# Substitutions in a minibinder against an MmcQ/YjbR family protein

The target is an MmcQ/YjbR family DNA-binding protein from Anaerolineae.

Target sequence: MFAGGVMIFDDVRQIAMSFPAVEEHVVFGGPTFKVGKRFLASIAKIAPDTLVLKVPDQLEREYFLATKPDIYYMQPHYASFDCLLIRMTPAEAQEVRDLFEQAWRHYAPRRVVAAYDAANPAQKLS

Starting minibinder sequence: SEEEEDEEEEEEEEEEEEEDSEAYYLKLMDYVERLRQMPNPDQEMVDEFVKRLEEIRKNGEGVSAYKDAFLAFPAQDPDHVQFLLQ

Predicted starting complex, target first:
């Protein structure tokens, strides 16, 4: 997935664009990723090494804020939304991908997610 | 073997907004007023934000559009951003 070294925006773009129906937009001069009409992620302009990512699960947000504050943080501007600020440099790419997937699953249309799961049957065998 | 698609139905659930769109617009416009009173506000960026808010209102795009616009709107001062709606 990522060839060693720190995660940069291009890595984030590759993660975001790996999920169906995700589109990249430029909003207020910065890159923003959406699925349909729903915001998933952007780059924080006040800290260009920082990803803003929707994390809909409150317990998951609290866990990362408490256990990995060098990577995950919050500022007042973002605090009333279901998101985290993520420092890309120290972040682990697989962890960010897992969070992106959870956000995408939450906000994407159900048929889009179902089609994705049907195309990737190894993740669910009965 | 089992019938696994007996109740297959597509549930498209759009989260119901707790606040009406007009009330949220007014909250954001109050926030804009506070930003304009800050020392050295980024007036061009604030004007662009207002333009987007007015577009959302005109088009009836809903509360989620206002929330998304606020998320995309850069914080005006990383060390002193305390003028939030909540």
């Amino acid at each position: 997935m990522f060839a060693g070294g720190v995660m940069i925006f291009d890595d984030v773009r590759q993660i975001a664009m790996s999920f169906p129906a995700v589109e990249e937009h430029v909003v207020f001069g910065g890159p923003t990723f959406k699925v349909g009409k729903r915001f998933l992620a952007s780059i924080a302009k006040i800290a260009p090494d920082t990803l803003v990512l929707k994390v809909p699960d409150q317990l998951e947000r609290e866990y990362f804020l408490a256990t990995k504050p060098d990577i995950y943080y919050m500022q007042p501007h973002y605090a009333s939304f279901d998101c985290l600020l993520i420092r890309m440099t120290p972040a682990e790419a697989q962890e960010v991908r897992d969070l992106f997937e959870q956000a995408w699953r939450h906000y994407a249309p159900r048929r889009v997610v179902a089609a994705y799961d049907a195309a990737n049957p190894a993740q669910k065998l009965s | 073997s089992e019938e696994e698609e007996d109740e297959e139905e597509e549930e498209e659930e759009e989260e119901e907004e707790e606040e009406d769109s007009e009330a949220y617009y007014l909250k954001l416009m109050d926030y804009v007023e506070r930003l304009r009173q800050m020392p050295n506000p980024d007036q061009e960026m604030v004007d662009e934000f207002v333009k987007r808010l007015e577009e959302i209102r005109k088009n009836g795009e809903g509360v989620s559009a206002y929330k998304d616009a606020f998320l995309a709107f850069p914080a005006q001062d990383p060390d002193h951003v305390q003028f939030l709606l909540q």

Every structure and binding outcome here is predicted by a computer model, not measured.

## A72M+P74I

Binder Ala72 touches target Val27 and Phe28, and binder Pro74 touches target Phe28 and Lys45. What do methionine and isoleucine do at these helix 4 positions?

The design far outperforms the start in silico and becomes the parent sequence, the base for further substitutions. The binder shifts: Met72 adds target Thr32 and Phe39, while Ile74 faces target His77, Tyr78 and Phe81. Greater hydrophobic burial and removal of a helical proline may both help, but their effects cannot be separated.

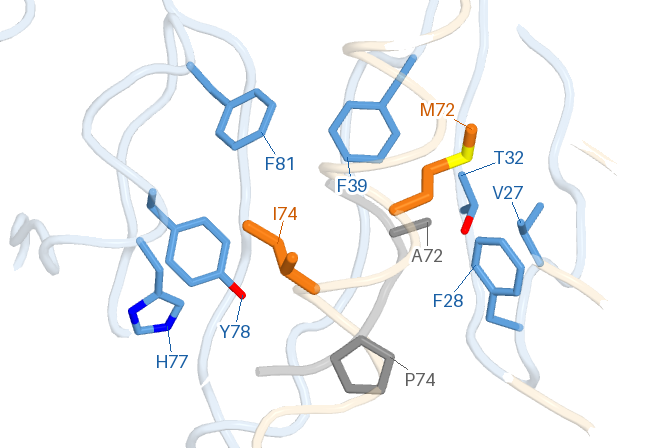
A72M+P74I, with old side chains gray, new ones orange, and target residues including Phe28, Phe39, Tyr78 and Phe81 blue. Here and below, any dashes link polar atoms that lie close in one sampled model; the description keeps to bonds found in a majority of the models.

## K67R+A75I

In binder helix 4, Lys67 grazes target Phe81, while Ala75 touches target Ala44 and shares a backbone hydrogen bond with target Lys45. How do arginine and isoleucine compare?

They match the parent sequence in silico and are not kept. Arg67 bonds to the target's Ser80 backbone, and Ile75 fits among target Phe39, Ser42, Ala44, Val52 and Tyr78. Contacts lost by binder Leu71 and Ile74 may offset these gains.

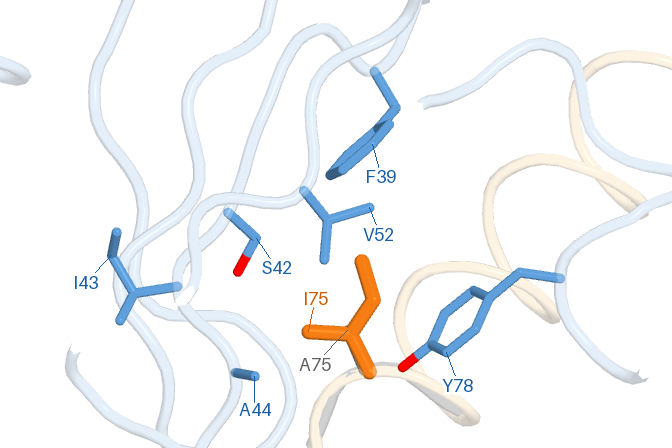
A75I among target Phe39, Ala44, Val52 and Tyr78.

## E8D+F73Y

Binder Glu8, in helix 1, has no lasting target contact, and Phe73, in helix 4, rests on target Phe28. What comes of shortening one and adding a hydroxyl to the other?

The pair is predicted to destabilize the complex. Asp8 stays uninvolved and Tyr73 still meets Phe28. Nearby, binder Ala75 and Gln76 lose target Ala44 and Gly30, but the contacts offer no clear cause.

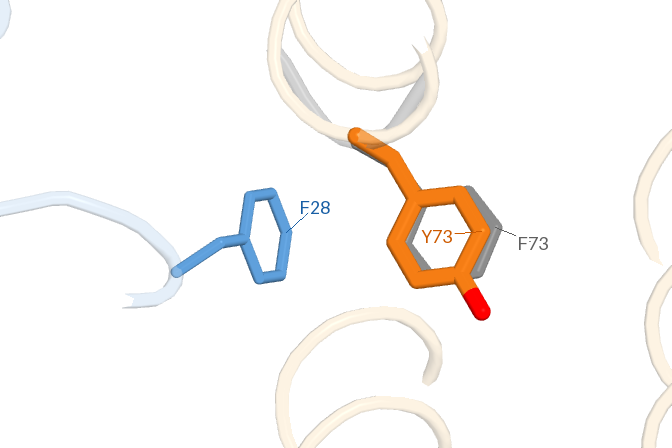
F73Y beside target Phe28.

## A69L

Binder Ala69, in helix 4, scarcely reaches target Phe28. What happens with leucine there?

This design outperforms the parent sequence in silico and replaces it. Leu69 lies against Phe28, and binder Arg52 gains contact with target Val27. The longer nonpolar side chain probably fills space beside the aromatic ring.

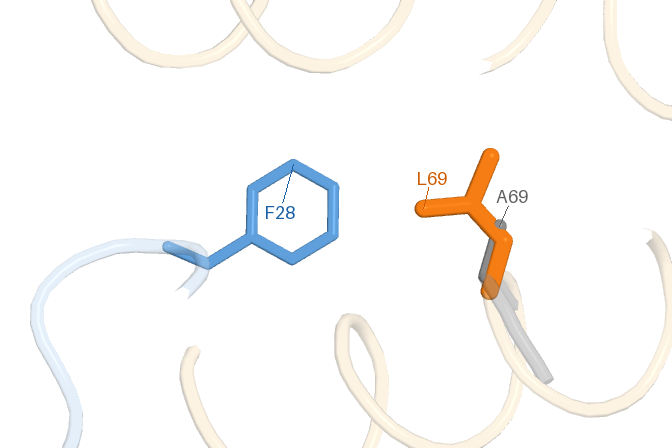
A69L beside target Phe28.

## R52L+M72Y

Binder Arg52, in helix 3, touches target Val27 near the like-charged target Lys34, and binder Met72 contacts target Val27, Phe28, Thr32 and Phe39. How do leucine and tyrosine fare?

Together they underperform in silico. Leu52 moves to Phe28 and Tyr72 hydrogen-bonds to the target backbone at Val27, Phe28 and Gly30, while binder Glu48 loses its bond to the Phe28 backbone. The new bonds may not repay what they displace, though either substitution could be responsible.

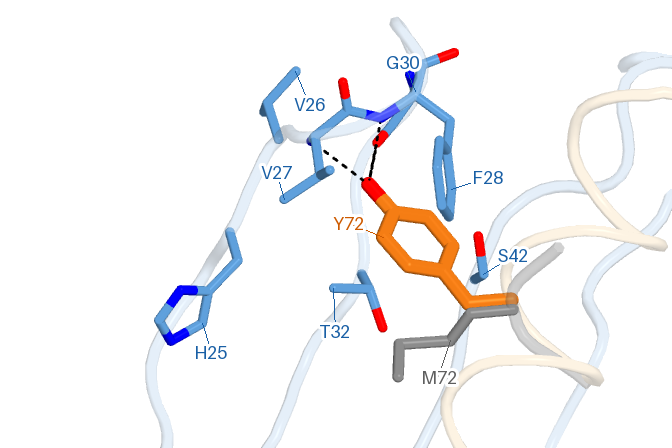
M72Y with target Val27, Phe28, Gly30 and Thr32.

## K67R

Binder Lys67 now leans on target Phe81. What does arginine do on its own?

Predicted stability is essentially unchanged, so lysine stays. Arg67 keeps the Phe81 contact and bonds to the target's Ser80 backbone, perhaps gaining little over hydrogen bonds to water.

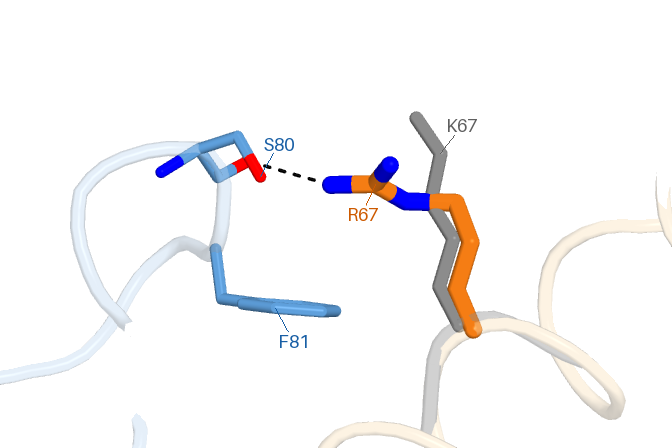
K67R with target Ser80 and Phe81.

## L69M+F70I

In binder helix 4, Leu69 meets target Phe28 and Phe70 meets target Phe81. Are methionine and isoleucine equivalent to them?

No, the design underperforms the parent sequence in silico. Both positions keep their partners, so the contacts leave this unexplained. Methionine's flexibility or isoleucine's smaller, β-branched shape could contribute.

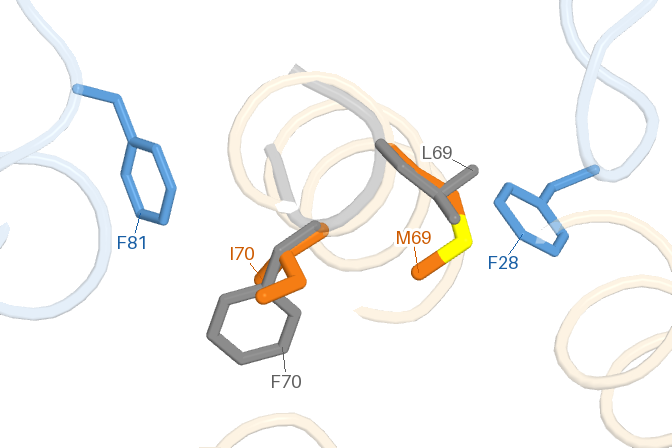
L69M+F70I with target Phe28 and Phe81.

## D68S

Binder Asp68, in helix 4, forms salt bridges with target Arg38 and Lys54 and bonds to the target's Phe39 backbone. What if it becomes serine?

The substitution is predicted to destabilize the complex. Ser68 only brushes Phe39, with the salt bridges and hydrogen bond gone. This basic patch appears to need a negative charge.

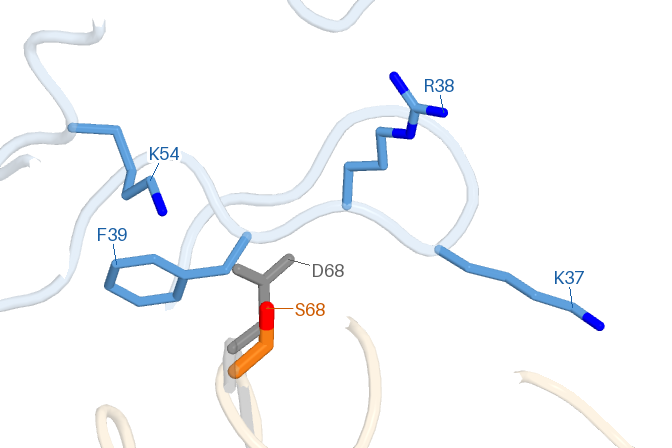
D68S with target Arg38, Phe39 and Lys54.

## M72K+V81Y

Binder Met72 sits among target Val27, Phe28, Thr32 and Phe39, and binder Val81, in helix 5, touches target His77. What follows from lysine and tyrosine here?

The design underperforms by a wide margin in silico. The model cannot place the binder reliably, so new contacts are unknown. Burying lysine's charge in a largely nonpolar site is a plausible cause, though Tyr81 may contribute.

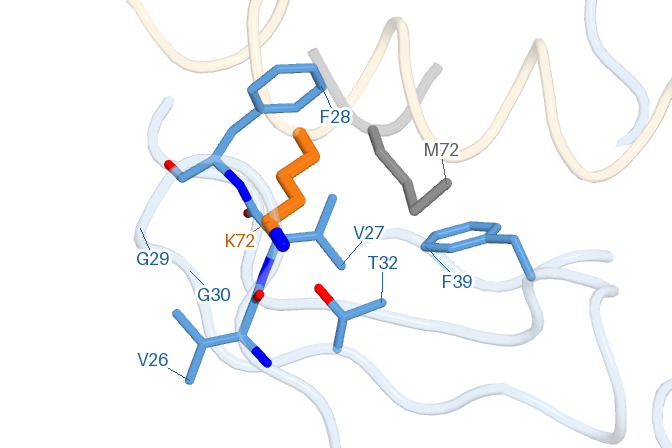
M72K laid onto the parent's pose, with target Val27, Phe28, Thr32 and Phe39.

## D68N

Binder Asp68 pairs with target Arg38 and Lys54. How does asparagine, similar in shape but neutral, behave in its place?

It is predicted to destabilize the complex greatly. Asn68 retains the bond to the target's Phe39 backbone, but the salt bridges vanish and the binder shifts. Taken with D68S, this suggests that hydrogen bonding cannot stand in for the charge.

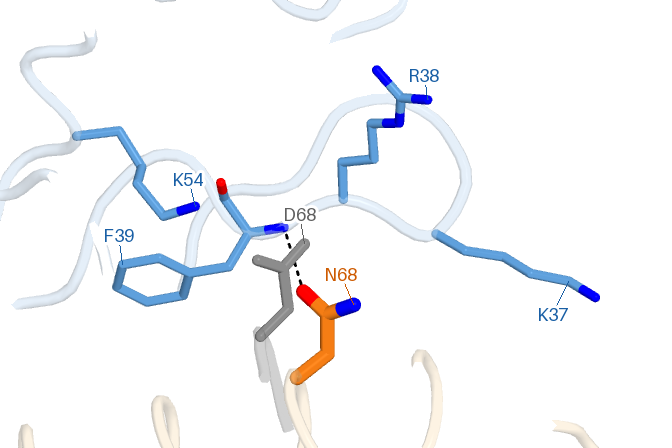
D68N with target Arg38, Phe39 and Lys54.

## N59R+Q76K

Binder Asn59, in helix 3, skims target Lys37. Binder Gln76, in helix 4, touches target Phe28 and Gly30 and bonds to target Lys45 and the Ile43 backbone. What if both turn positive?

The result underperforms in silico. Arg59 finds no steady partner, and Lys76 loses Lys45 while keeping the other contacts. Repulsion between these lysines is a possible reason, although neither substitution is tested alone.

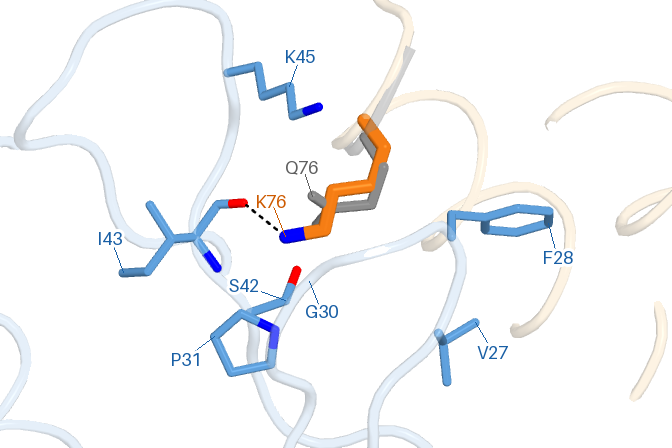
Q76K with target Phe28, Gly30, Ile43 and Lys45.

## R52F

Binder Arg52 lies against target Val27, close to target Lys34. How does an uncharged aromatic ring do there?

A large destabilization of the complex is predicted. Phe52 touches target Val27 and Phe28, but farther off, binder Ala75 loses its backbone bond to target Lys45 and binder Val81 leaves target His77. The rigid ring may disturb how the whole binder sits.

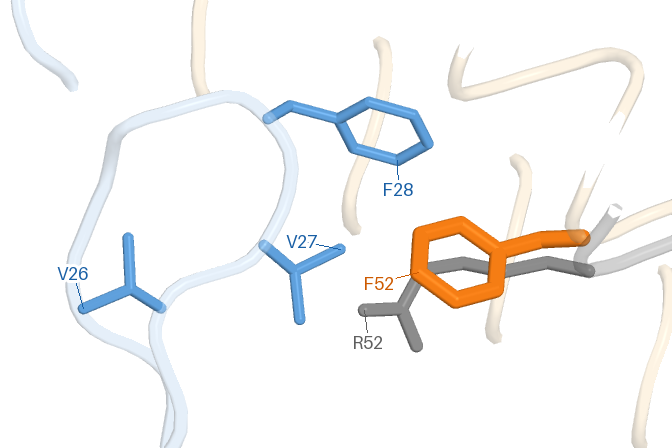
R52F with target Val26, Val27 and Phe28.

## S64K+L71K

In binder helix 4, Ser64 is at the edge of target Arg38, and Leu71 nestles among target Phe39, Tyr78, Phe81 and Cys83. What does lysine at both positions do?

This design severely underperforms in silico, with no dependable bound arrangement. Lys71 would bring charge into a hydrophobic pocket and Lys64 would approach a positive arginine, so either could be at fault.

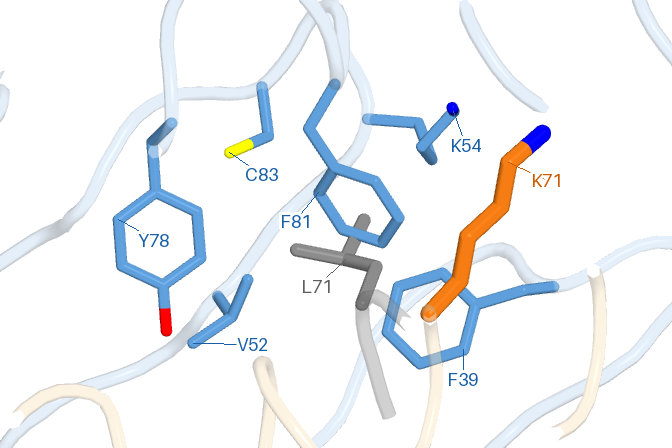
L71K with target Phe39, Tyr78, Phe81 and Cys83.

## E48F

Binder Glu48, in helix 3, touches target Phe28 and hydrogen-bonds to its backbone. What is the effect of phenylalanine?

It is predicted to destabilize the complex sharply. Phe48 contacts target Val27 and Phe28 without the hydrogen bond, while binder Phe49, Arg52 and Leu69 lose contacts with that same stretch. The ring seems to crowd out its neighbors.

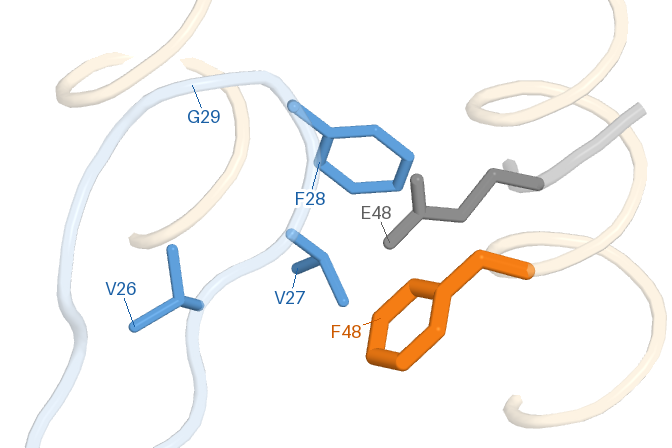
E48F with target Val27 and Phe28.

## L71F+L85M

Binder Leu71 occupies the pocket of target Phe39, Tyr78, Phe81 and Cys83, and binder Leu85, in helix 5, touches target His77. How do phenylalanine and methionine perform?

In silico, they underperform the parent sequence. Phe71 additionally reaches target Val52 and Lys54, and Met85 stays on His77. The contacts do not account for the decline, though the ring may be too bulky.

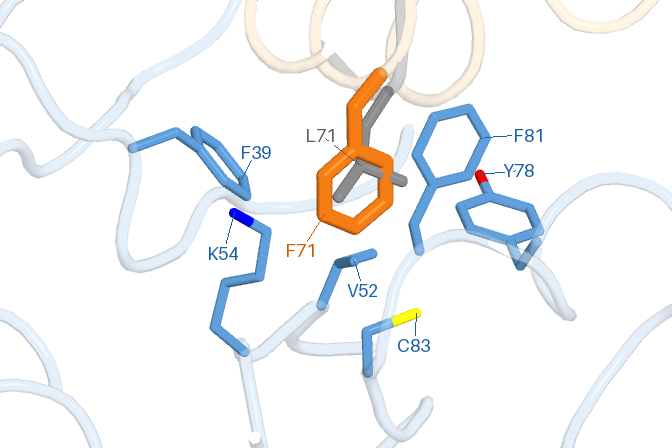
L71F with target Phe39, Val52, Lys54, Tyr78 and Phe81.

## A75I+V81A

Binder Ala75 meets target Ala44 and the Lys45 backbone, while binder Val81 touches target His77. What happens when the first grows and the second shrinks?

The pair is predicted to stabilize the complex and joins the parent sequence. Ile75 contacts target Phe39, Ser42, Ala44, Val52 and Tyr78. Ala81 releases His77, which binder Gln82 takes up. Filling the pocket probably helps, but A75I brought no gain alongside K67R, so any benefit may depend on Ala81 or Leu69.

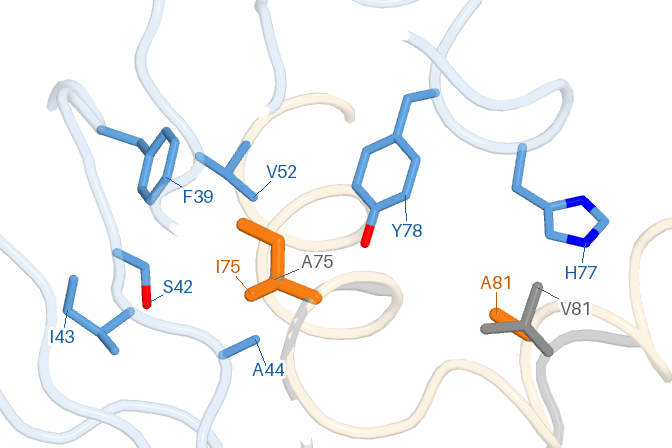
A75I+V81A with target Phe39, Val52, His77 and Tyr78.

## E48L

Binder Glu48 still bonds to the backbone of target Phe28. How does leucine compare?

It underperforms in silico. Leu48 touches Phe28 but cannot make that bond, and binder Arg52 loses target Val26 and Val27. As with E48F, nonpolar contact appears not to replace glutamate's polar role.

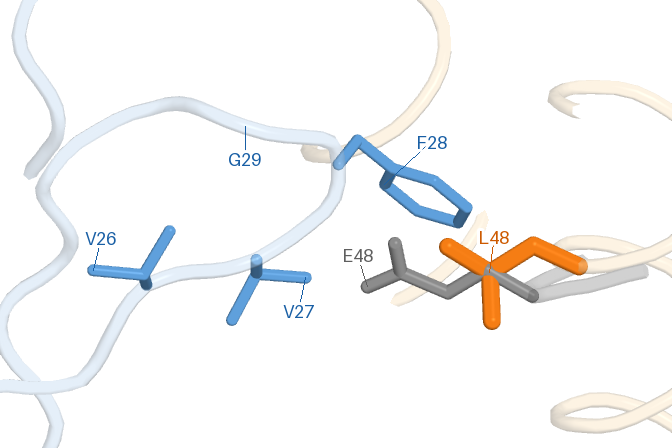
E48L with target Val26, Val27 and Phe28.

## I75Q

Binder Ile75 fills the hollow lined by target Phe39, Ser42, Ala44, Val52 and Tyr78. What does glutamine do there?

The design greatly underperforms the parent sequence in silico. Gln75 occupies much the same site and bonds to Ser42, while binder Gln76 loses its bonds to Ser42 and the target's Lys45 backbone. Burying an amide and competing with a neighbor are both likely costs.

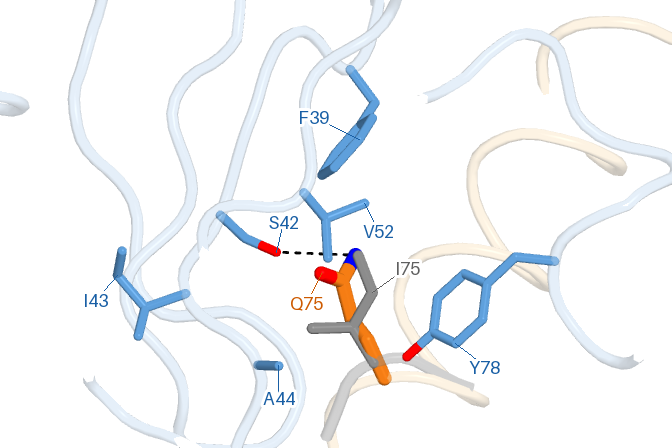
I75Q with target Phe39, Ser42, Val52 and Tyr78.

## M45H+K67R

Binder Met45, in helix 3, rests on target Phe28, and binder Lys67 lightly meets target Phe81. What do histidine and arginine change?

The design runs level with the parent sequence in silico and is not adopted. Both new residues touch those rings, with His45 bonding to the Phe28 backbone and Arg67 to that of target Ser80. Such bonds may merely replace ones made with water.

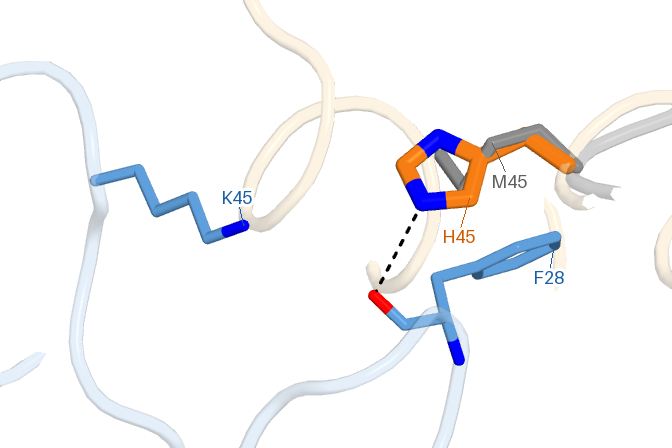
M45H with target Phe28 and Lys45.

## What this target wants from a binder

The best design carries A69L+A72M+P74I+A75I+V81A and far outperforms the start in silico.

Its sequence: SEEEEDEEEEEEEEEEEEEDSEAYYLKLMDYVERLRQMPNPDQEMVDEFVKRLEEIRKNGEGVSAYKDLFLMFIIQDPDHAQFLLQ

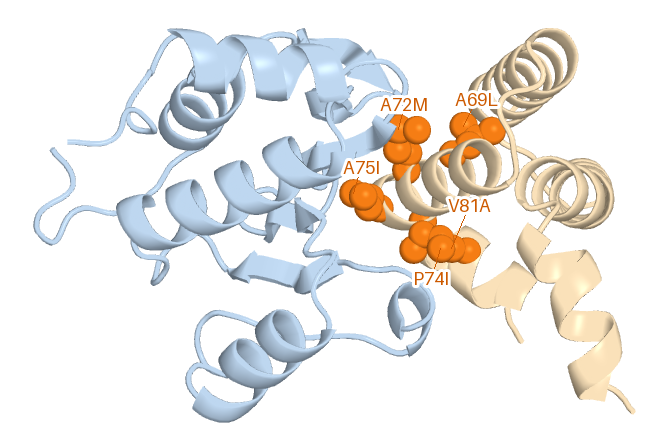
The final complex, with the target pale blue, the binder pale orange and the substituted side chains as orange spheres.

The predictions favor a hydrophobic face on binder helix 4. Leu71, Ile74 and Ile75 cover the surface around target Phe39, Tyr78 and Phe81, with binder Phe70 alongside. Binder Met72 spans target Val27, Phe28 and Phe39, while binder Leu69, Phe73 and helix 3 gather around that same Phe28.

They also favor particular polar residues on the binder: a negative Asp68 for target Arg38 and Lys54, Glu48 and Arg52 for the target backbone at Phe28 and Val26, and a neutral Gln76 for target Ser42, Ile43 and Lys45.

The predictions argue against neutralizing binder position 68, putting hydrophobic residues at 48 or phenylalanine at 52, and burying an amide at 75. Lysine at 71, 72 or 76 also looks unfavorable, though only from paired substitutions. Extra contacts alone do not ensure better predicted binding, especially when they displace existing ones.